Interviewer: The target is the acetolactate synthase small subunit from Mailhella: MKYVLSIVVDNHANVMARVSSLFARRRFNMSSVTAARTSDPNISIITIVTEGDAHILDQVIKQTLKLQEVKSVSVLPPNESLLSETLMLRLGFEDSTLSSLKDIVEVYRAKIIDLTSSSMVVQLTGKPSKIDGFLEVMSKYHITEMCRSGVIGMARGAQSDWWKRSEQA

The starting minibinder is: SESLAELIERQIQRAKRRLAHNKYGKLFFGFLEAFKKLAQEGYLTPQQFLEIFELMLDFAKAKGDKQGIQVLEEIIADIKAYIAAQ

Folding the sequences together gives this model.
Amino acid sequence: MKYVLSIVVDNHANVMARVSSLFARRRFNMSSVTAARTSDPNISIITIVTEGDAHILDQVIKQTLKLQEVKSVSVLPPNESLLSETLMLRLGFEDSTLSSLKDIVEVYRAKIIDLTSSSMVVQLTGKPSKIDGFLEVMSKYHITEMCRSGVIGMARGAQSDWWKRSEQA
Amino acid sequence: SESLAELIERQIQRAKRRLAHNKYGKLFFGFLEAFKKLAQEGYLTPQQFLEIFELMLDFAKAKGDKQGIQVLEEIIADIKAYIAAQ
Repeated sequence: MKYVLSIVVDNHANVMARVSSLFARRRFNMSSVTAARTSDPNISIITIVTEGDAHILDQVIKQTLKLQEVKSVSVLPPNESLLSETLMLRLGFEDSTLSSLKDIVEVYRAKIIDLTSSSMVVQLTGKPSKIDGFLEVMSKYHITEMCRSGVIGMARGAQSDWWKRSEQA
Repeated sequence: SESLAELIERQIQRAKRRLAHNKYGKLFFGFLEAFKKLAQEGYLTPQQFLEIFELMLDFAKAKGDKQGIQVLEEIIADIKAYIAAQ
């Protein structure tokens, strides 16, 4: 079962190492780890996509919450959450395949961000499922390089008040 | 009851009949075949299929492909009915 975790932390040295160590010690497969500062320079969000047993995951969440730097851990259910990821994909082409590649890029509203006489780099931002569908459609073409940013996410609606409390304090 | 892969196979047959000479027929056919494969492997939901085919409808409208628009609207209607029946 795949899970997306949003971990709100104080932006202190060692926090990434301490969180990562908990997951590594339990041998959880972390398919995506993304971390960035919020508009509050003292607060960062770590987003983890992981796969594993729900009971073991619950234990890891409880251990993560015991860390002094961790303010919250949230599970982001796919149907109640906003998820986003950016892909860059390098494609080799010949004159005979260029038109079909351009059409696919247009359907997905992807951006051509680099172009030579025989290759292009396309950038696509969207839900992980949109990225996966795009990759399947492109799988019959000559993919030479791929980079994925990792997943970011938040709950739908106004479900968190940690931001409001920071502003009021 | 009908699986998502069986629904997509019906749309492939529709495309073969209606879009064989359409300028963008090979494009639409390629999407349908890729998504049939994902559905057979259990990696595609009906909602994901719908979302992409709505983008393809927008593409067909931007190109003025009246035949493509009509067929894509029929495909979208079938998947919406499938979702409602779940």

Designer: All structures and binding outcomes here are computed predictions, with no experimental support.

Interviewer: What happens with K63M, in the binder's helix 3?

Designer: Predicted binding is weaker. K63 forms a salt bridge with the target's E106, which uncharged methionine cannot do. Losing that pair is a plausible cause, though the candidate cannot be placed reliably on the target, so its contacts are unknown. The parent sequence, meaning the best design so far, keeps lysine.

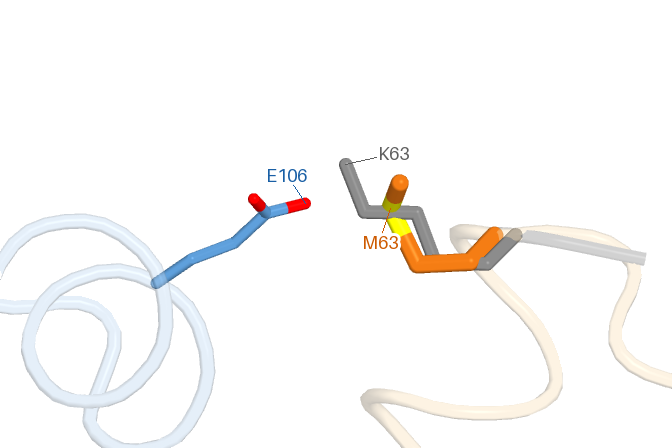
K63M is overlaid on the earlier pose near target E106, with the old side chain gray, the new one orange and the target residue blue. Each close-up shows one of several predicted models, with close polar atoms joined by dashes; the text follows the consensus of the predictions, so the two can differ.

Interviewer: And L38A, in helix 2?

Designer: It is predicted to diminish binding. L38 rests against the target's E136, and alanine's single methyl group probably cannot fill the same space. Here too the binder's placement is uncertain, so that remains an inference. Leucine stays.

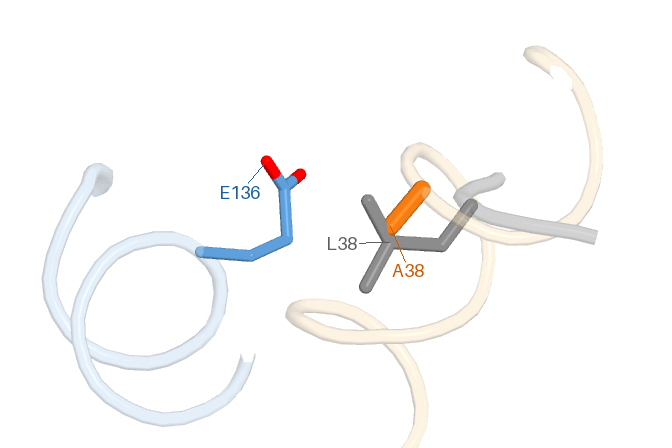
L38A is overlaid on the earlier pose beside target E136.

Interviewer: What about Y43R, in the loop between those helices?

Designer: Computed binding goes up sharply, and this candidate becomes the parent sequence. Tyrosine has no consistent partner, whereas arginine just reaches the target's D132. Elsewhere, binder F35 gains packing against target G133, binder Q48 a hydrogen bond to target S129, and binder L55 packing against target R109. A positive charge near the acidic D132 may help seat the whole binder, since the direct contact alone looks too light to explain the gain.

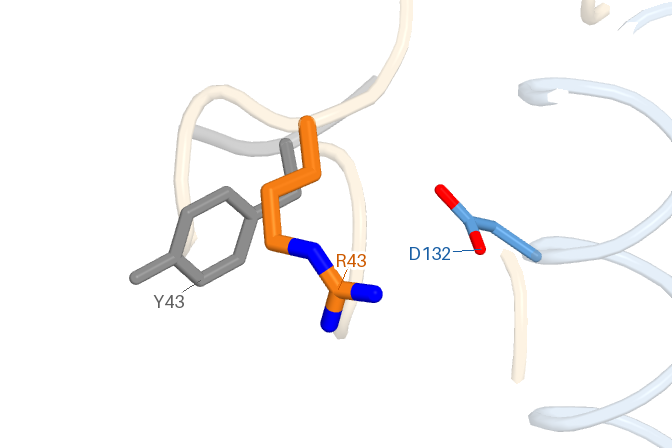
Y43R is shown with target D132.

Interviewer: How does Q48E, in helix 3, fare?

Designer: It is predicted to boost binding and is carried forward. Glutamate still lies against the target's S129 but loses glutamine's hydrogen bond to it. Binder L55 shifts from target R109 to Y108, and binder F35 loses its packing with target G133. These contacts don't explain the gain, though the negative charge may suit the target's nearby K127 and K130.

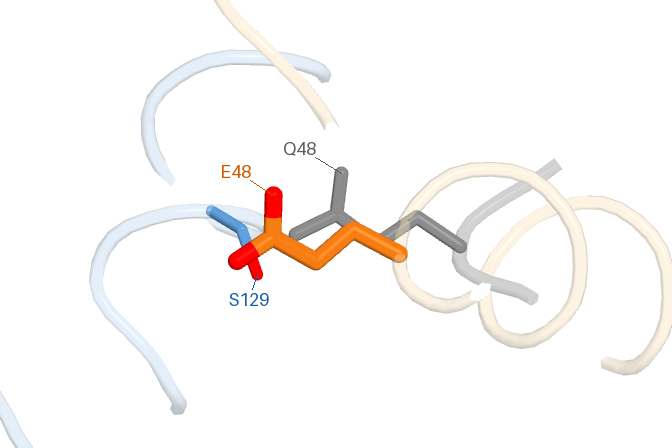
Q48E appears beside target S129.

Interviewer: What does I52M do, one turn along that helix?

Designer: That candidate is predicted to bind worse, so isoleucine stays. Both side chains press against the target's Y108, but with methionine, binder L55 loses its own contact with that ring. The longer, more flexible chain may disturb its neighbor's fit.

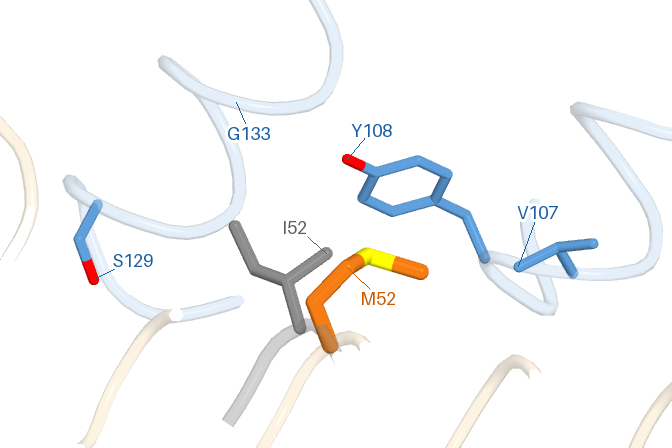
I52M is shown among target V107, Y108, S129 and G133.

Interviewer: And F35E, in helix 2?

Designer: Predicted binding is far weaker, and the parent sequence is unchanged. Phenylalanine only grazes the target's Y108 and V137, and glutamate grazes Y108 and G133. Binder L38 and R43 gain contacts with target D132, but binder I52 and L55 both lose their packing against target Y108. In this sequence, replacing an aromatic ring with a charge seems to unsettle the surrounding hydrophobic cluster.

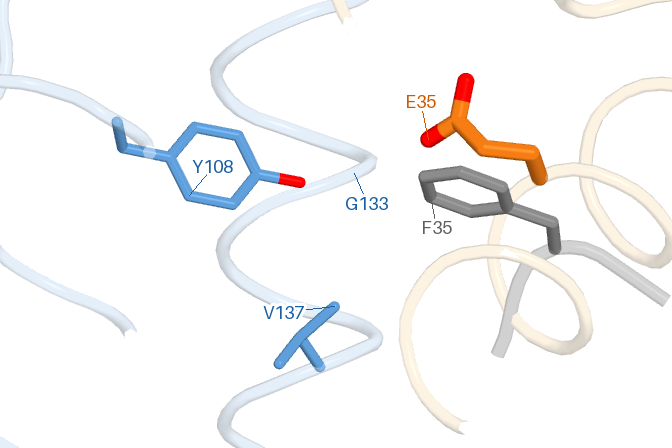
F35E is drawn with target Y108, G133 and V137.

Interviewer: What comes of F31I, in the same helix?

Designer: The mutation is predicted to be deleterious and is set aside. F31 spans the target's I104, V107, Y108 and V137, while the smaller isoleucine reaches only V107 and Y108. Binder A34, L38 and L55 also lose packing with target V137, E136 and Y108, respectively. New contacts with the target's D132 and G133 apparently don't make up for that here.

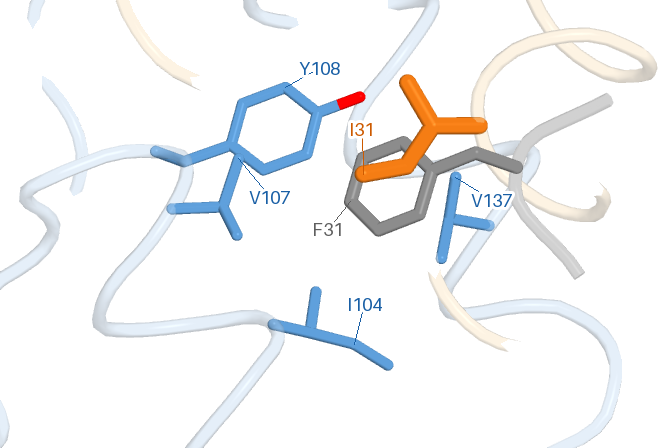
F31I appears with target I104, V107, Y108 and V137.

Interviewer: How about L38N?

Designer: Computed binding goes down steeply, so leucine is retained. Asparagine only skims the target's E136, where leucine sits snugly. Binder K37 also loses its packing and salt bridge with E136, and binder I52 comes away from target Y108. Together with the alanine result, this suggests that position 38 needs a sizeable nonpolar side chain.

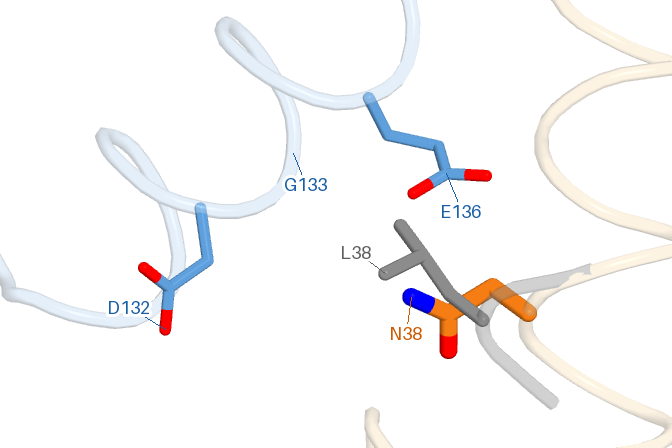
L38N is shown near target D132, G133 and E136.

Interviewer: What if F31I and F35E come together with F53V, in helix 3?

Designer: The combination is predicted to be beneficial and becomes the parent sequence. I31 keeps the target's V107 and Y108 while giving up I104 and V137. E35 brushes target G133 instead of Y108 and V137, and position 53 has no stable target contact before or after. Binder L38 moves from target E136 onto D132 and G133, and binder R43 settles against D132. Binder A34 and E48 lose packing with target V137 and S129, respectively, although E48 now hydrogen-bonds to S129.

Interviewer: How does that square with the single mutations?

Designer: F31I and F35E each weaken predicted binding alone, so context matters. V53 might alter how the helices fit together, but no candidate isolates it or tests the other two as a pair. The credit belongs to the set.

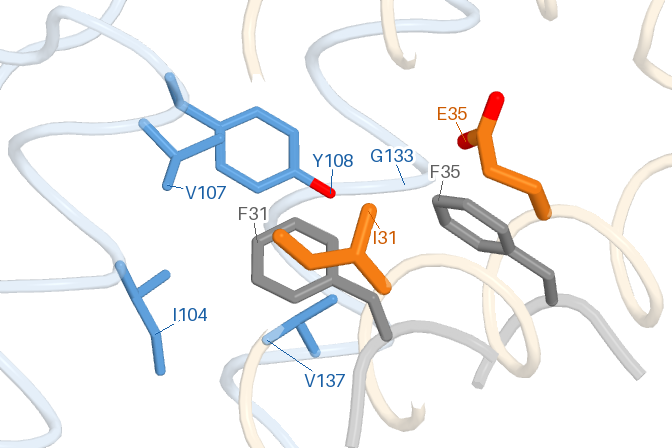
F31I and F35E are drawn with target I104, V107, Y108, G133 and V137.

Interviewer: What is the effect of D58Q, in helix 3?

Designer: It is predicted to be neutral. Aspartate's salt bridge with the target's R109 gives way to a glancing contact from glutamine. The pair may contribute little, as is common for salt bridges exposed to water. The parent sequence keeps D58.

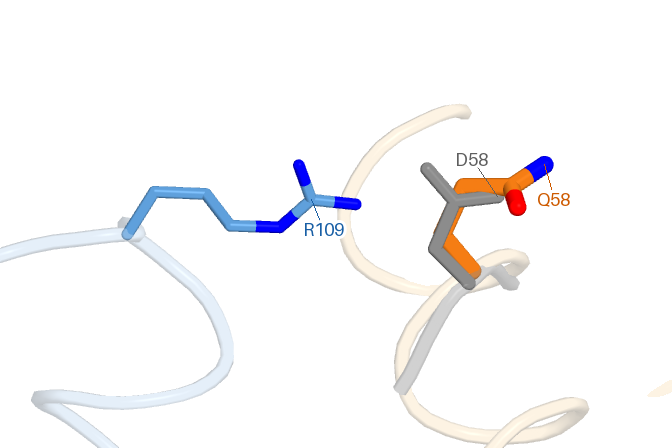
D58Q appears beside target R109.

Interviewer: And Y24F, in the loop before helix 2?

Designer: Computed binding is about the same, and tyrosine stays. Either ring makes only faint contact with the target's D103, so the hydroxyl that distinguishes them seems to matter little.

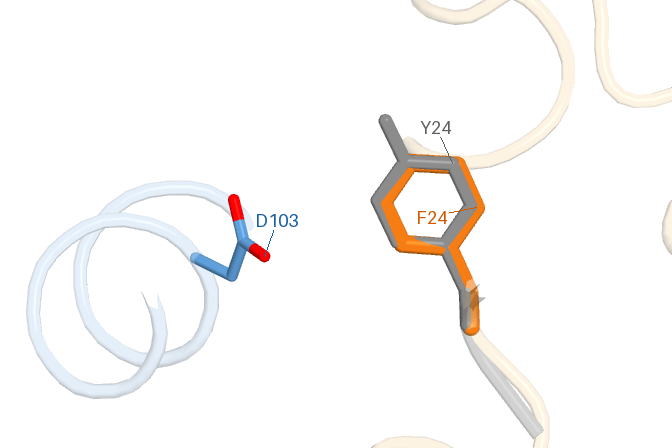
Y24F is shown with target D103.

Interviewer: How does a candidate with A34F in helix 2, L44V in the loop and E48D in helix 3 do?

Designer: It is predicted to bind worse and is dropped. F34 adds the target's V137 to alanine's contact with E136. V44 loses leucine's light touch on target S129, while D48 keeps the hydrogen bond to S129, packs against it and gains a salt bridge with target K127. Binder L38 and R43 gain contacts with target E136 but lose packing with G133 and D132, respectively. That shift may outweigh the additions, but no single mutation can be blamed.

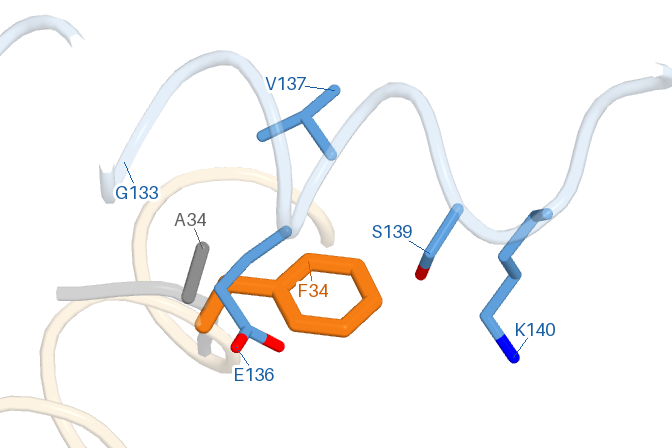
A34F is drawn among target G133, E136, V137, S139 and K140.

Interviewer: What about L38Q and L44F, along with M56F in helix 3?

Designer: Predicted binding is much weaker, so none is kept. Q38 leaves the target's D132 and G133 to lie against S129 and hydrogen-bond to its backbone. F44 and F56 turn light contacts into packing with target S129 and V107, respectively. Meanwhile, binder R43 trades its packing and salt bridge with target D132 for contact with target K2, and binder L27 loses target I104. A polar residue at 38 and two bulky rings may together displace the binder, though their effects can't be separated.

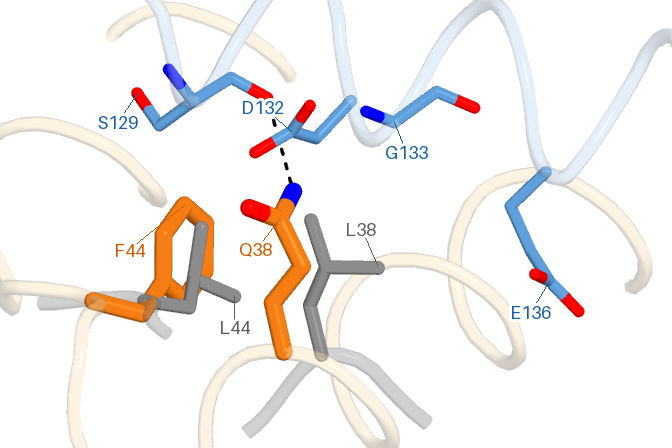
L38Q and L44F appear with target S129, D132, G133 and E136.

Interviewer: What does A62H do, in helix 3?

Designer: Predicted binding holds about level. Histidine, like alanine, only grazes the target's E106, so the larger side chain seems to find nothing useful at this edge. Alanine remains.

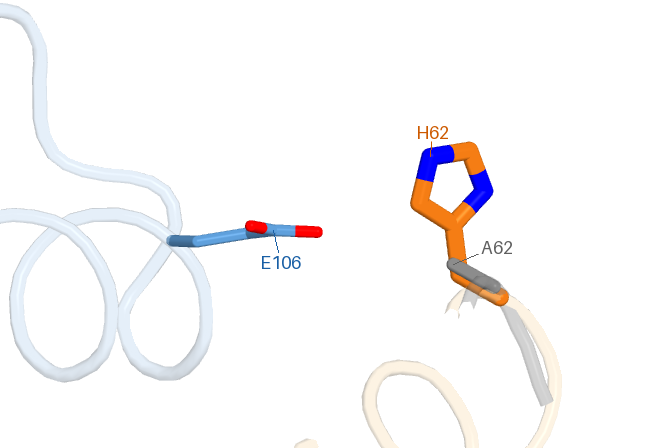
A62H is shown beside target E106.

Interviewer: And D58E?

Designer: This mutation is predicted to be neutral and isn't adopted. Glutamate keeps the charge but only brushes the target's R109, without aspartate's salt bridge. As with glutamine, that bridge looks dispensable.

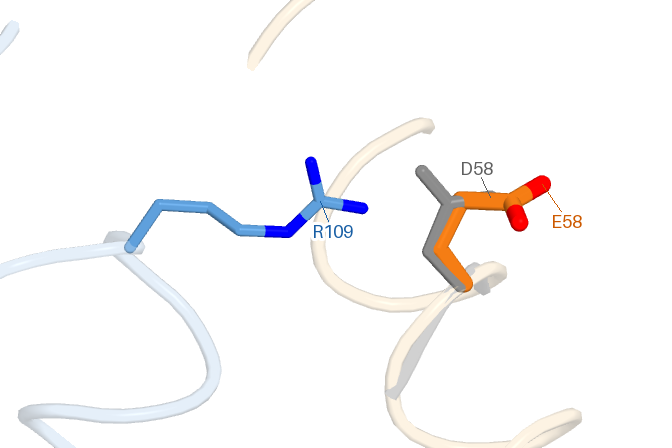
D58E is drawn with target R109.

Interviewer: How does F59Y fare, next door?

Designer: Computed binding is essentially unchanged, so phenylalanine stays. Both rings lie across the target's D103, E106 and V107. Tyrosine adds a hydrogen bond to D103, while binder L55 loses its contact with target V107. These changes may cancel, or the shared ring packing may be what counts.

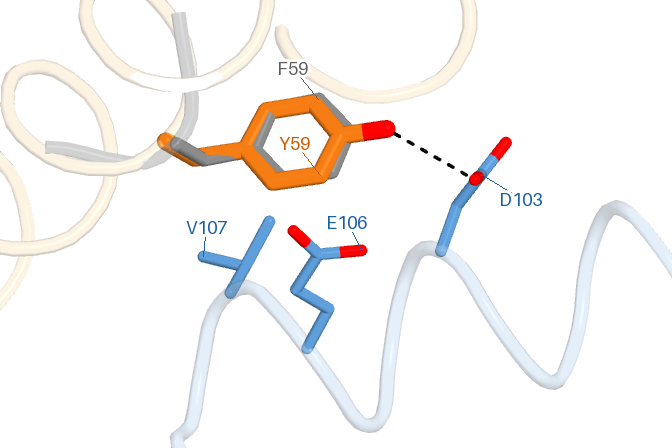
F59Y appears with target D103, E106 and V107.

Interviewer: What happens when L38R, I52K and D58E are combined?

Designer: Together they are predicted to diminish binding, and the parent sequence stands. R38 keeps leucine's contacts with the target's D132 and G133, adds E136, and hydrogen-bonds to S129's side chain and backbone. Position 52 switches from target K130 to Y108, and E58 loses the salt bridge with target R109. Binder A34 and E48 gain packing, but binder R43 abandons target D132 for E136, and binder L55 loses target V107. Since D58E alone is predicted to be neutral, the new positive charges are the likelier cause, though neither is isolated.

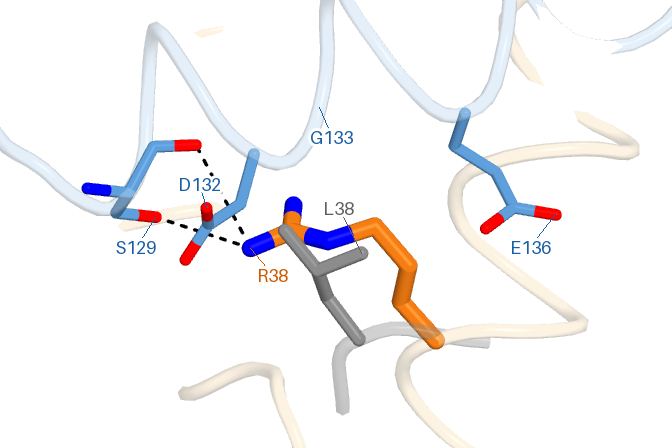
L38R is shown among target S129, D132, G133 and E136.

Interviewer: Which design is best overall?

Designer: The one carrying F31I, F35E, Y43R, Q48E and F53V. It is predicted to bind far better than the start, with a confidently modelled interface.

Its sequence is: SESLAELIERQIQRAKRRLAHNKYGKLFFGILEAEKKLAQEGRLTPQEFLEIVELMLDFAKAKGDKQGIQVLEEIIADIKAYIAAQ

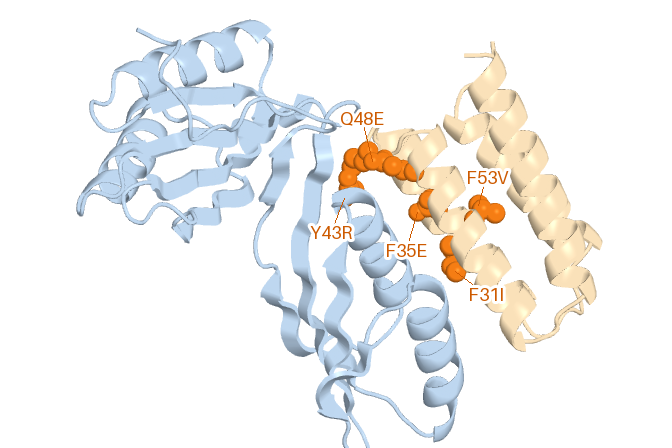
The whole final complex shows the target in pale blue and the binder in pale orange, with side chains that differ from the start as orange spheres.

Interviewer: So what does this target want from a binder?

Designer: The predictions favor a nonpolar face, made of binder L27, I31, L55 and F59, over the target's V107 and its neighbors, including I104 and Y108. Tyrosine serves equally at 59. They also favor leucine at 38 against target D132 and G133, and isoleucine at 52 against target K130.

Around that face, they favor complementary charges: binder R43 paired with target D132, binder K63 with target E106, and binder E48 beside target S129 and its neighboring lysines. Binder K37 and E51 pair with target E136 and K127, though neither is varied. Binder positions 24, 58 and 62 tolerate the substitutions tried.

The predictions argue against small or polar residues at 38, methionine at 52 or 63, and combinations that pull R43 away from target D132, even when they add contacts elsewhere. F31I and F35E are favored as a set with F53V, and disfavored singly.